Designing a nanobody against a Mucilaginibacter VapC toxin

The target, a VapC family toxin from a Mucilaginibacter type II toxin-antitoxin system: MQLLIDTQAILWFQASDDRLSKTAKQLIEDPANQCYISMASLWEMAIKVALKKLDIEIGYENFYSYLIGKQFEILDITPYHLSKLTSMPHHHGDPFDRLIISQAISENLTIISADQHFKAYPASVVW

The starting binder, a nanobody (VHH): QVQLVETGGGLVQAGGSLRLSCAASGNLSGVLMMGWYRQAPGKQRELVAAILIGGYTLYADSVQGRFTISRDNAKNAVYLQMNSLTPEDTAVYFCNAFLVSESRRSSLVAYWGQGTQVTVSS

Co-folded model of the target and the binder:
């Protein structure tokens, strides 16, 4: 499967946090699956760390190295993703989530997320 | 190219208010965020407030409830309303914008204003 992991799920995965569902953990750990992390998630984490609203225990730069070491692919933000975002309905206000959703739709990826708001969009979501 | 020009800085007594303005010109398509950073003497530049695509706002804890960021799309302007100012808010305030580069796949490009001084006297 081609998977796009949302911000909270990747944070829980790195921390071995039990709030990550067993299904999500198994999908991420399955070597048959290709996992992506959005640049939008990295940007969201950087902003929240800078605002002191998120504490990444190993630090932001070590977290990035962790992702690369685990062979997660970083999904870049393109003007096409932004164009899709501007045409999407506003089912909720979180711009990081809406950008991740626009990328998943545009790239035909399945989202790993616990957020119920994602179900309102025409994207495949698993948890 | 994007150009950012800050106005509205100055001297104010503690407890007072100021409103900073950032006028943006150029191609703003692809903007993800506009925001305000500040840099006090001898300190690192820090993010104070951001307004993201779609109007979502974020604030540093030190200014939450005192500062309000807003955007006027018709004027291509971003504002920072600063209330209940303290001497610890004394800094050069910089307007900033992050955009997806039209000429580069996957690149975020940052633009900065020249800064406006805010001085809060006790």
């Amino acid at each position: 499967m081609q998977l796009l992991i949302d911000t909270q799920a990747i944070l829980w995965f790195q921390a071995s946090d039990d709030r990550l569902s067993k299904t999500a953990k198994q999908l991420i750990e399955d070597p048959a699956n290709q996992c992506y992390i959005s640049m939008a998630s990295l940007w969201e984490m950087a902003i929240k760390v800078a605002l002191k609203k998120l504490d990444i225990e190993i630090g932001y730069e070590n977290f990035y190295s962790y992702l690369i070491g685990k062979q997660f692919e970083i999904l870049d933000i393109t003007p096409y993703h932004l164009s899709k975002l501007t045409s999407m309905p506003h089912h909720h206000g979180d711009p990081f989530d809406r950008l991740i959703i626009s990328q998943a739709i545009s790239e035909n990826l399945t989202i790993i997320s616990a957020d119920q708001h994602f179900k309102a969009y025409p994207a495949s979501v698993v948890w | 190219q994007v150009q950012l020009v800050e106005t509205g800085g100055g001297l104010v007594q503690a407890g007072g208010s100021l409103r900073l303005s950032c006028a943006a010109s150029g191609n703003l398509s692809g903007v993800l965020m506009m925001g305000w950073y500040r840099q006090a003497p001898g300190k690192q530049r820090e993010l104070v407030a951001a307004i993201l695509i779609g109007g979502y706002t974020l604030y540093a804890d030190s200014v939450q409830g005192r500062f309000t960021i807003s955007r006027d799309n018709a004027k291509n302007a971003v504002y920072l309303q600063m209330n209940s100012l303290t001497p610890e808010d004394t800094a050069v305030y910089f307007c900033n914008a992050f955009l997806v580069s039209e000429s580069r796949r996957s690149s975020l490009v940052a633009y900065w204003g020249q800064g406006t001084q805010v001085t809060v006297s006790s």

The site is largely helical and hydrophobic, including target W43, I47, L51, P79, L82, L85, P95 and F96, with charged K52, K53 and D76 in loops. Initially, binder L32, M33 and L52 lie against target W43, binder L47 and L58 meet target L51, and binder D61 forms a salt bridge with target K53. Numbering is sequential along each chain and follows no antibody scheme.

All structures and binding outcomes here are computed, not measured. Each round mutates the parent sequence, meaning the best binder so far.

Round 1. What does G30→Y in CDR1 do?

Prediction: Binding is stronger in the model, and Y30 joins the parent sequence. Glycine only grazes target L82, whereas tyrosine rests against both P79 and L82. The ring probably covers hydrophobic surface that glycine, lacking a side chain, leaves open.

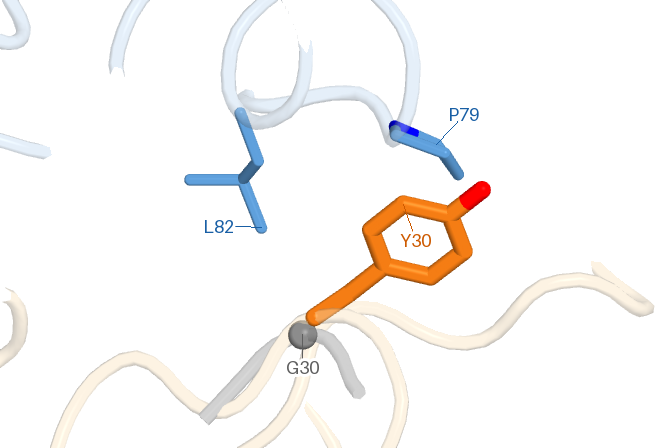
G30→Y beside target P79 and L82, with the old residue in gray, the new side chain in orange and target residues in blue. Only one of the repeated predictions is pictured each time, with dashes for its possible hydrogen bonds; only those that persist from model to model count as bonds in the text.

Round 2. How does F98→K in CDR3 fare?

Prediction: It underperforms badly in silico and is dropped. F98 has no consistent target contact, yet with lysine the binder cannot be placed reliably. A charge may be poorly tolerated in this nonpolar neighborhood.

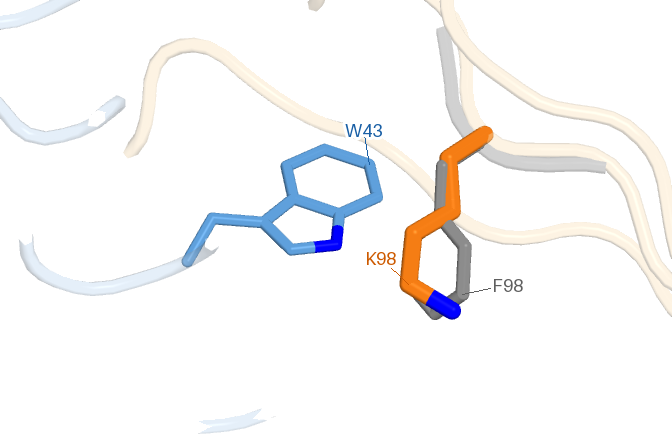
F98→K near target W43, with the variant overlaid on the parent's pose.

Round 3. What follows from S106→V in CDR3?

Prediction: The mutation is expected to destabilize the complex greatly, so serine stays. S106 only brushes target I77, and the valine variant has no dependable pose. So faint a contact does not explain the loss.

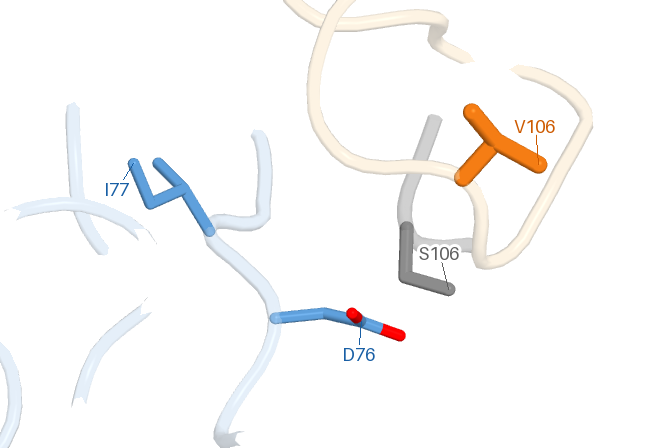
S106→V with target D76 and I77.

Round 4. What is the effect of F98→R?

Prediction: Computed binding is far weaker, and the parent sequence stands. Arginine replaces a ring with no stable target contact, and the binding geometry becomes uncertain. The parallel with lysine suggests that positive charge suits this position poorly.

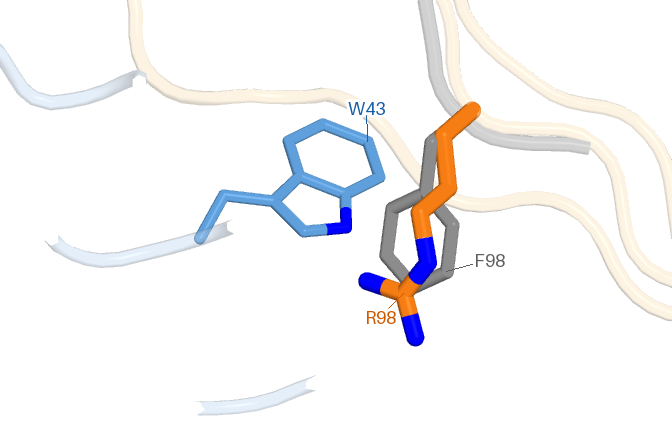
F98→R superimposed on the parent's pose, near target W43.

Round 5. What happens when I53→V in CDR2 accompanies S101→F and L108→I in CDR3?

Prediction: The combination severely underperforms in silico and is discarded. In the parent, binder I53 contacts target L85, binder S101 skims target P79, and binder L108 lies against target M39 and W43. The variant yields no trustworthy pose. Reshaping these side chains may spoil the fit, but no single mutation can be blamed.

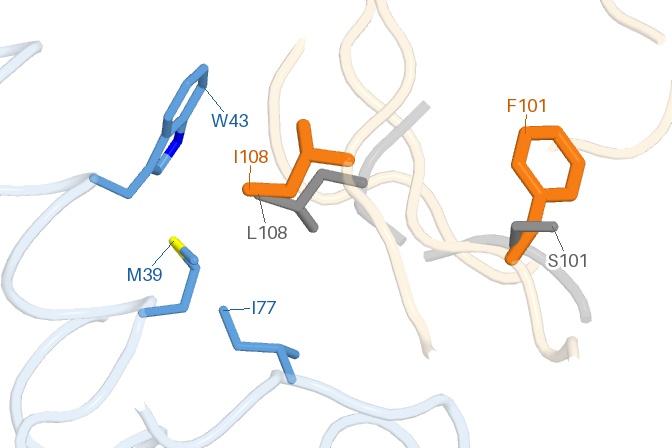
L108→I and S101→F with target M39, W43 and I77.

Round 6. How does Y59→L in CDR2 compare with the parent sequence?

Prediction: Modelled binding is weaker, so tyrosine remains. Both residues make only marginal contact with target L51 and K53 in this comparison, leaving the difference unexplained.

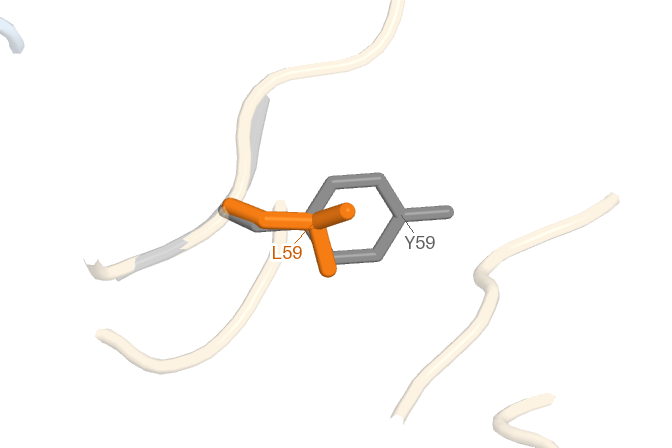
Y59→L, with no target residue near enough to be drawn.

Round 7. What does L58→E in CDR2 do?

Prediction: It is predicted to destabilize the complex and is not kept. Glutamate preserves leucine's contact with target L51 and forms a salt bridge with target K53, but binder D61 loses its own bridge to that lysine. The binder apparently just trades one ion pair for another while placing a charge beside a hydrophobic patch.

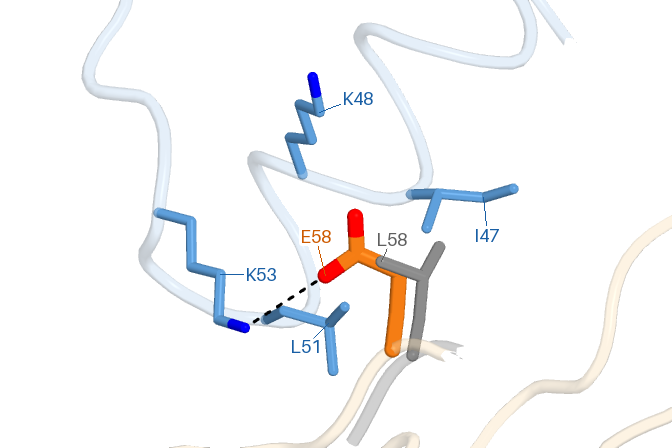
L58→E among target I47, K48, L51 and K53.

Round 8. How does I53→Y fare?

Prediction: It outperforms the parent sequence in silico and is carried forward. Like isoleucine, tyrosine contacts target L85, but it also lies against target P95 and hydrogen bonds to that residue's backbone. A nonpolar ring tipped with a hydroxyl seems well matched to a hydrophobic surface with an available carbonyl.

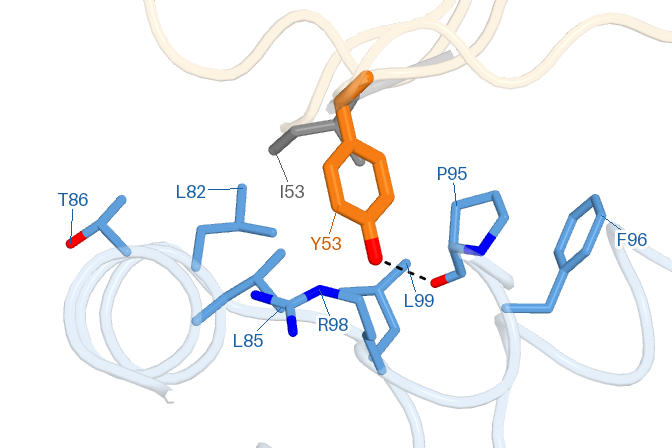
I53→Y with nearby target residues, including L85, P95, F96 and L99.

Round 9. What follows from F98→L?

Prediction: The mutation is expected to stabilize the complex, and L98 enters the parent sequence. Phenylalanine at this stage hardly meets target W43, while leucine packs against it. Binder Y53 also gains contact with W43, as binder L108 loses it. The smaller, still hydrophobic side chain may let the binder settle differently around the tryptophan.

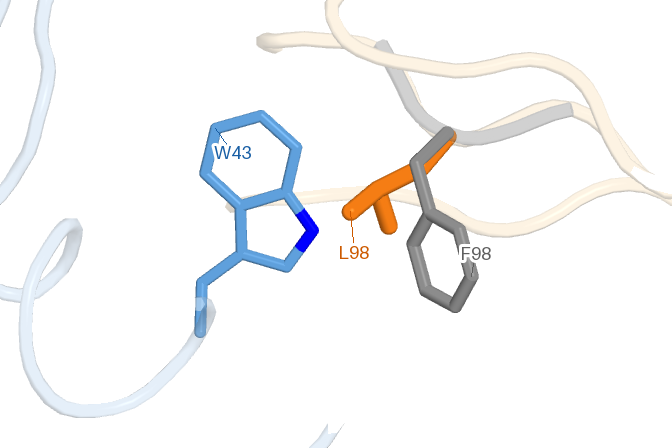
F98→L next to target W43.

Round 10. What is the effect of V100→H in CDR3?

Prediction: Computed binding is much weaker, and valine is retained. V100 nestles among target I77, T78, P79 and L82, whereas the histidine variant has no reliable placement. A larger, more polar ring probably fits this mostly nonpolar patch poorly.

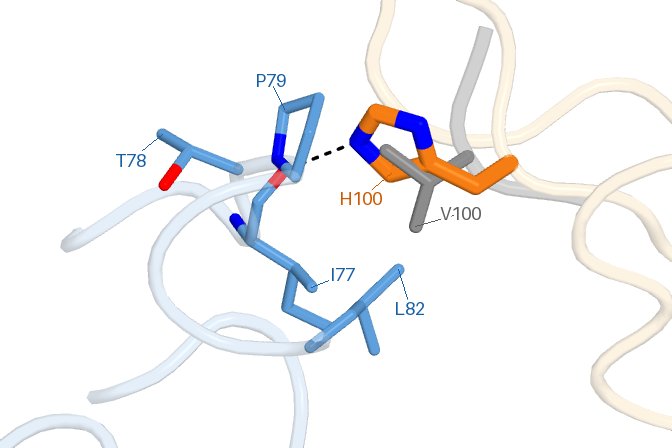
V100→H with target I77, T78, P79 and L82.

Round 11. What happens with Y53→I, L98→N and S106→R together?

Prediction: The set underperforms by a wide margin in silico and is dropped. Reverting to I53 keeps contact with target L85 but gives up W43, P95 and the backbone hydrogen bond. Binder N98 scarcely reaches target W43, against which leucine packs, and binder R106 loses the contact serine now has with target D76. Binder L108 regains W43. Rounds 8 and 9 suggest that the losses at 53 and 98 matter, though their shares cannot be separated.

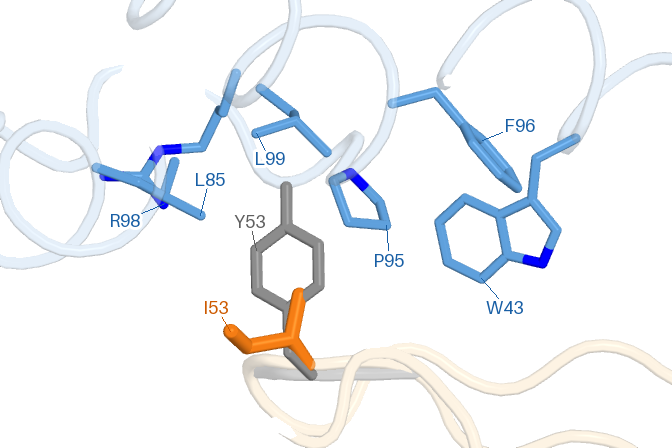
Y53→I with target residues including W43, L85 and P95.

Round 12. How does Y59→F compare with the parent sequence?

Prediction: Modelled binding is essentially unchanged, and Y59 stays. Both residues hydrogen bond to target K53 through their backbone, which needs no hydroxyl. Taken with Y59→L, this suggests that the aromatic ring matters, perhaps by supporting the nanobody's own structure.

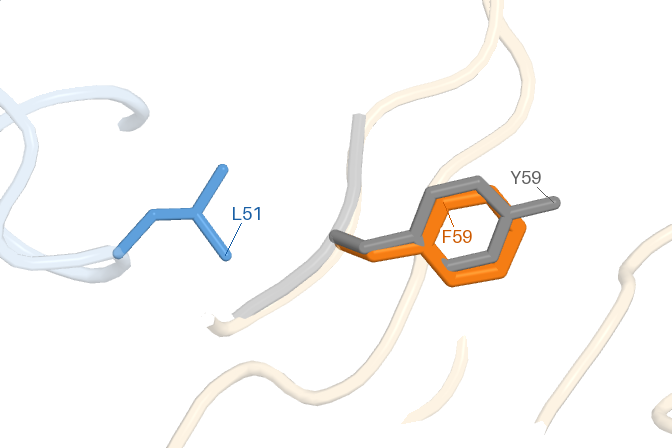
Y59→F near target L51.

Round 13. What does Y53→N do?

Prediction: It is predicted to destabilize the complex sharply and is rejected. Tyrosine's packing against target W43, L85 and P95 dwindles to glancing contact with L85 and P95, and the hydrogen bond disappears. Asparagine can donate hydrogen bonds, but is probably too short to make this one or fill the space.

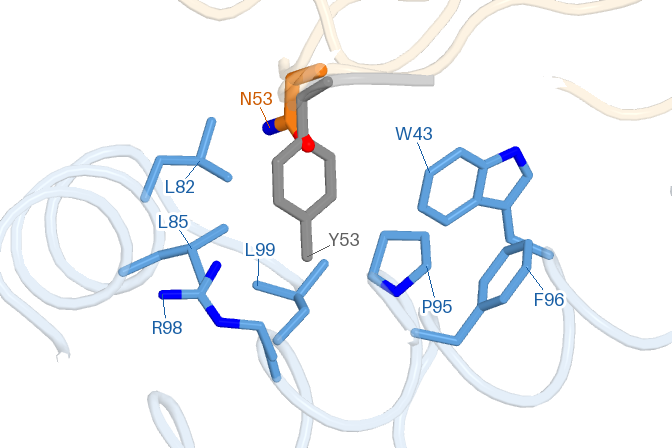
Y53→N amid target residues including W43, L85, P95 and L99.

Round 14. How does L58→I fare?

Prediction: It underperforms in silico, leaving the parent sequence as it is. Leucine sits against target L51, while isoleucine only grazes I47 and L51, and binder L47 loses contact with target A50. Branching nearer the backbone seems to loosen the fit despite similar hydrophobicity.

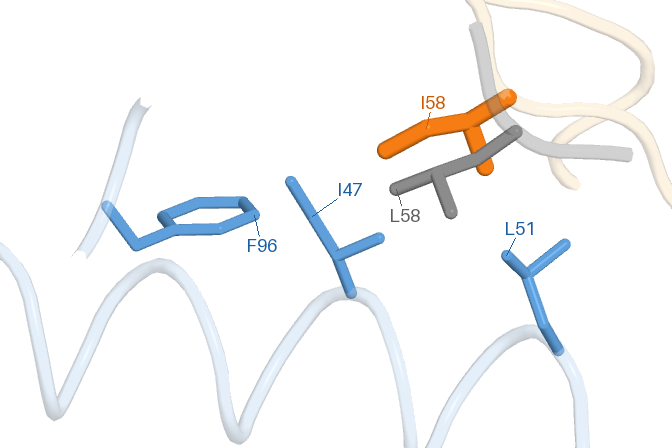
L58→I with target I47, L51 and F96.

Round 15. What follows from Y53→W?

Prediction: Binding is far weaker in the model, so tyrosine remains. Tryptophan holds on to target L85 but loses W43, P95 and the backbone hydrogen bond. Aromatic character alone appears insufficient, since the bulkier ring has a different shape and lacks tyrosine's hydroxyl.

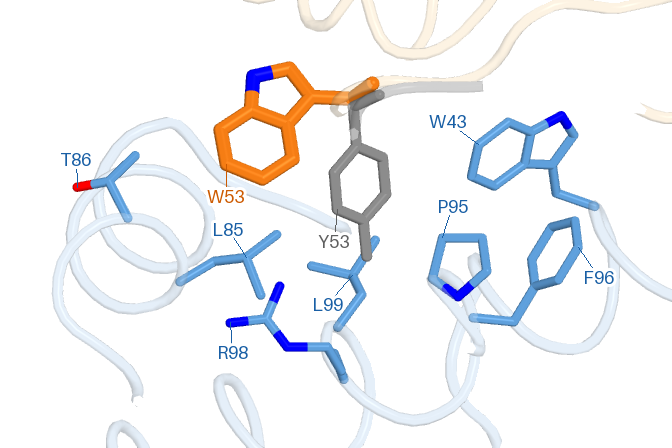
Y53→W alongside target residues including W43, L85 and P95.

Round 16. What happens when M33→Q in CDR1 accompanies G55→D and L58→M in CDR2?

Prediction: The combination is expected to stabilize the complex, and all three mutations pass into the parent sequence. Binder M33 contacts target W43 and I47; glutamine gives up I47 but keeps W43 and adds a hydrogen bond to it. Neither glycine nor aspartate at 55 has a lasting target contact. Binder M58 extends leucine's contact with target L51 to I47, K48 and F96, and binder L47 also picks up target I47. Methionine's flexible reach and the new hydrogen bond are both plausible contributors, but neither mutation is tested alone.

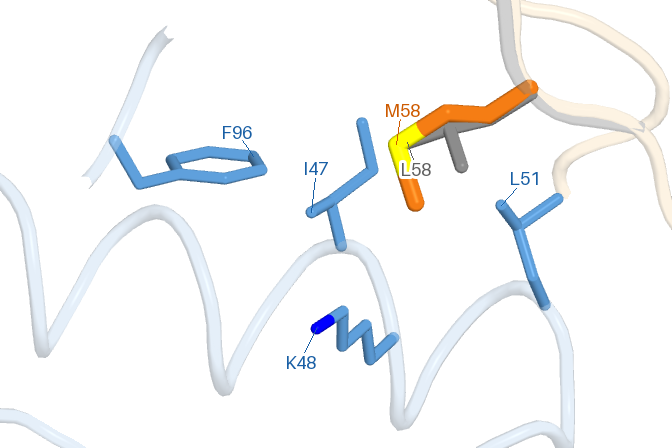
L58→M among target I47, K48, L51 and F96.

Round 17. What is the joint effect of L98→M, E102→F and S107→Y in CDR3?

Prediction: Computed binding is much weaker, and none is kept. Binder M98 contacts target W43 as leucine does, binder F102 rests on target P79 where glutamate only brushes it, and binder Y107 adds target T78 to serine's contact with D76. These contacts do not account for the result, a reminder that touching more of the target need not help.

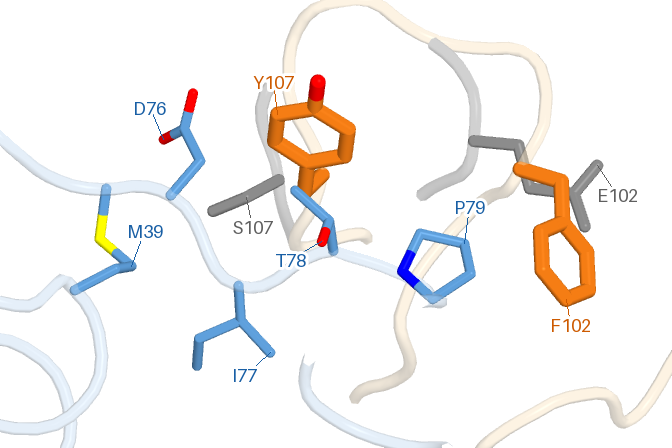
S107→Y and E102→F with target M39, D76, I77, T78 and P79.

Round 18. How does L32→F in CDR1 fare?

Prediction: It underperforms heavily in silico, and leucine stays. L32 lies against target W43 and L82, while the phenylalanine variant finds no well-defined pose. The rigid, larger ring may crowd a space that leucine already fills.

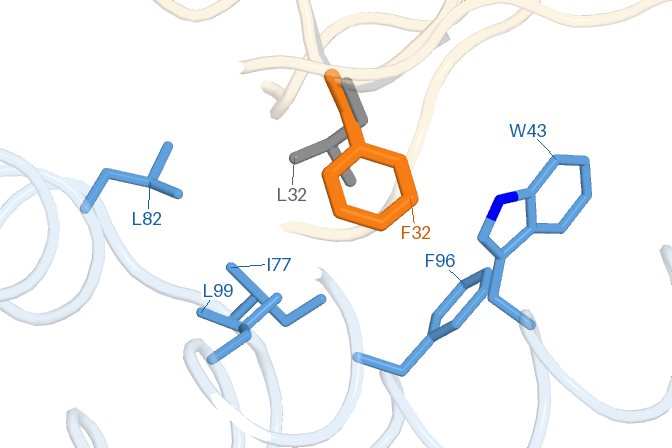
L32→F with target W43, I77, L82, F96 and L99.

The best design overall comes from round 16 and carries G30→Y, M33→Q, I53→Y, G55→D, L58→M and F98→L. Its predicted binding is far stronger than that of the starting nanobody, and its interface is modelled with confidence.

Final sequence: QVQLVETGGGLVQAGGSLRLSCAASGNLSYVLQMGWYRQAPGKQRELVAAILYGDYTMYADSVQGRFTISRDNAKNAVYLQMNSLTPEDTAVYFCNALLVSESRRSSLVAYWGQGTQVTVSS

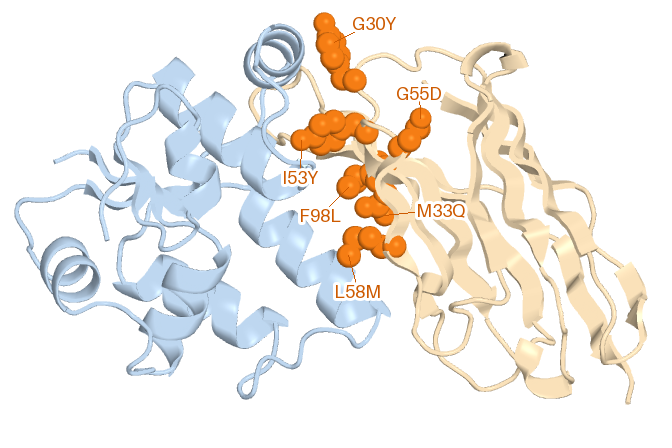
The whole final complex, with the target in pale blue, the binder in pale orange and side chains that differ from the start as orange spheres.

Against this target, the predictions favor closely fitted hydrophobic side chains around W43, supported by well-placed hydrogen bonds. Binder L32, Q33, L52, Y53 and L98 gather around that tryptophan. Tyrosine is the preferred residue tried at 53, where it also reaches target L85, P95 and L99 and bonds to the P95 backbone. At 98 the preference is leucine. The target's P79 and L82 patch is served by a tyrosine ring at binder position 30 and a compact valine at 100.

Near target I47 and L51, the favored binder presents L47 and a flexible, nonpolar M58, although M58, Q33 and D55 are supported only as a group. An aromatic residue suits binder position 59, and acidic framework residues E46 and D61 pair with target K52 and K53, respectively.

The predictions argue against positive charge at binder position 98, larger rings at 32 and 100, asparagine or tryptophan at 53, glutamate or isoleucine at 58, leucine at 59 and valine at 106. Across this site, they favor a matching shape over added bulk or hydrophobicity alone.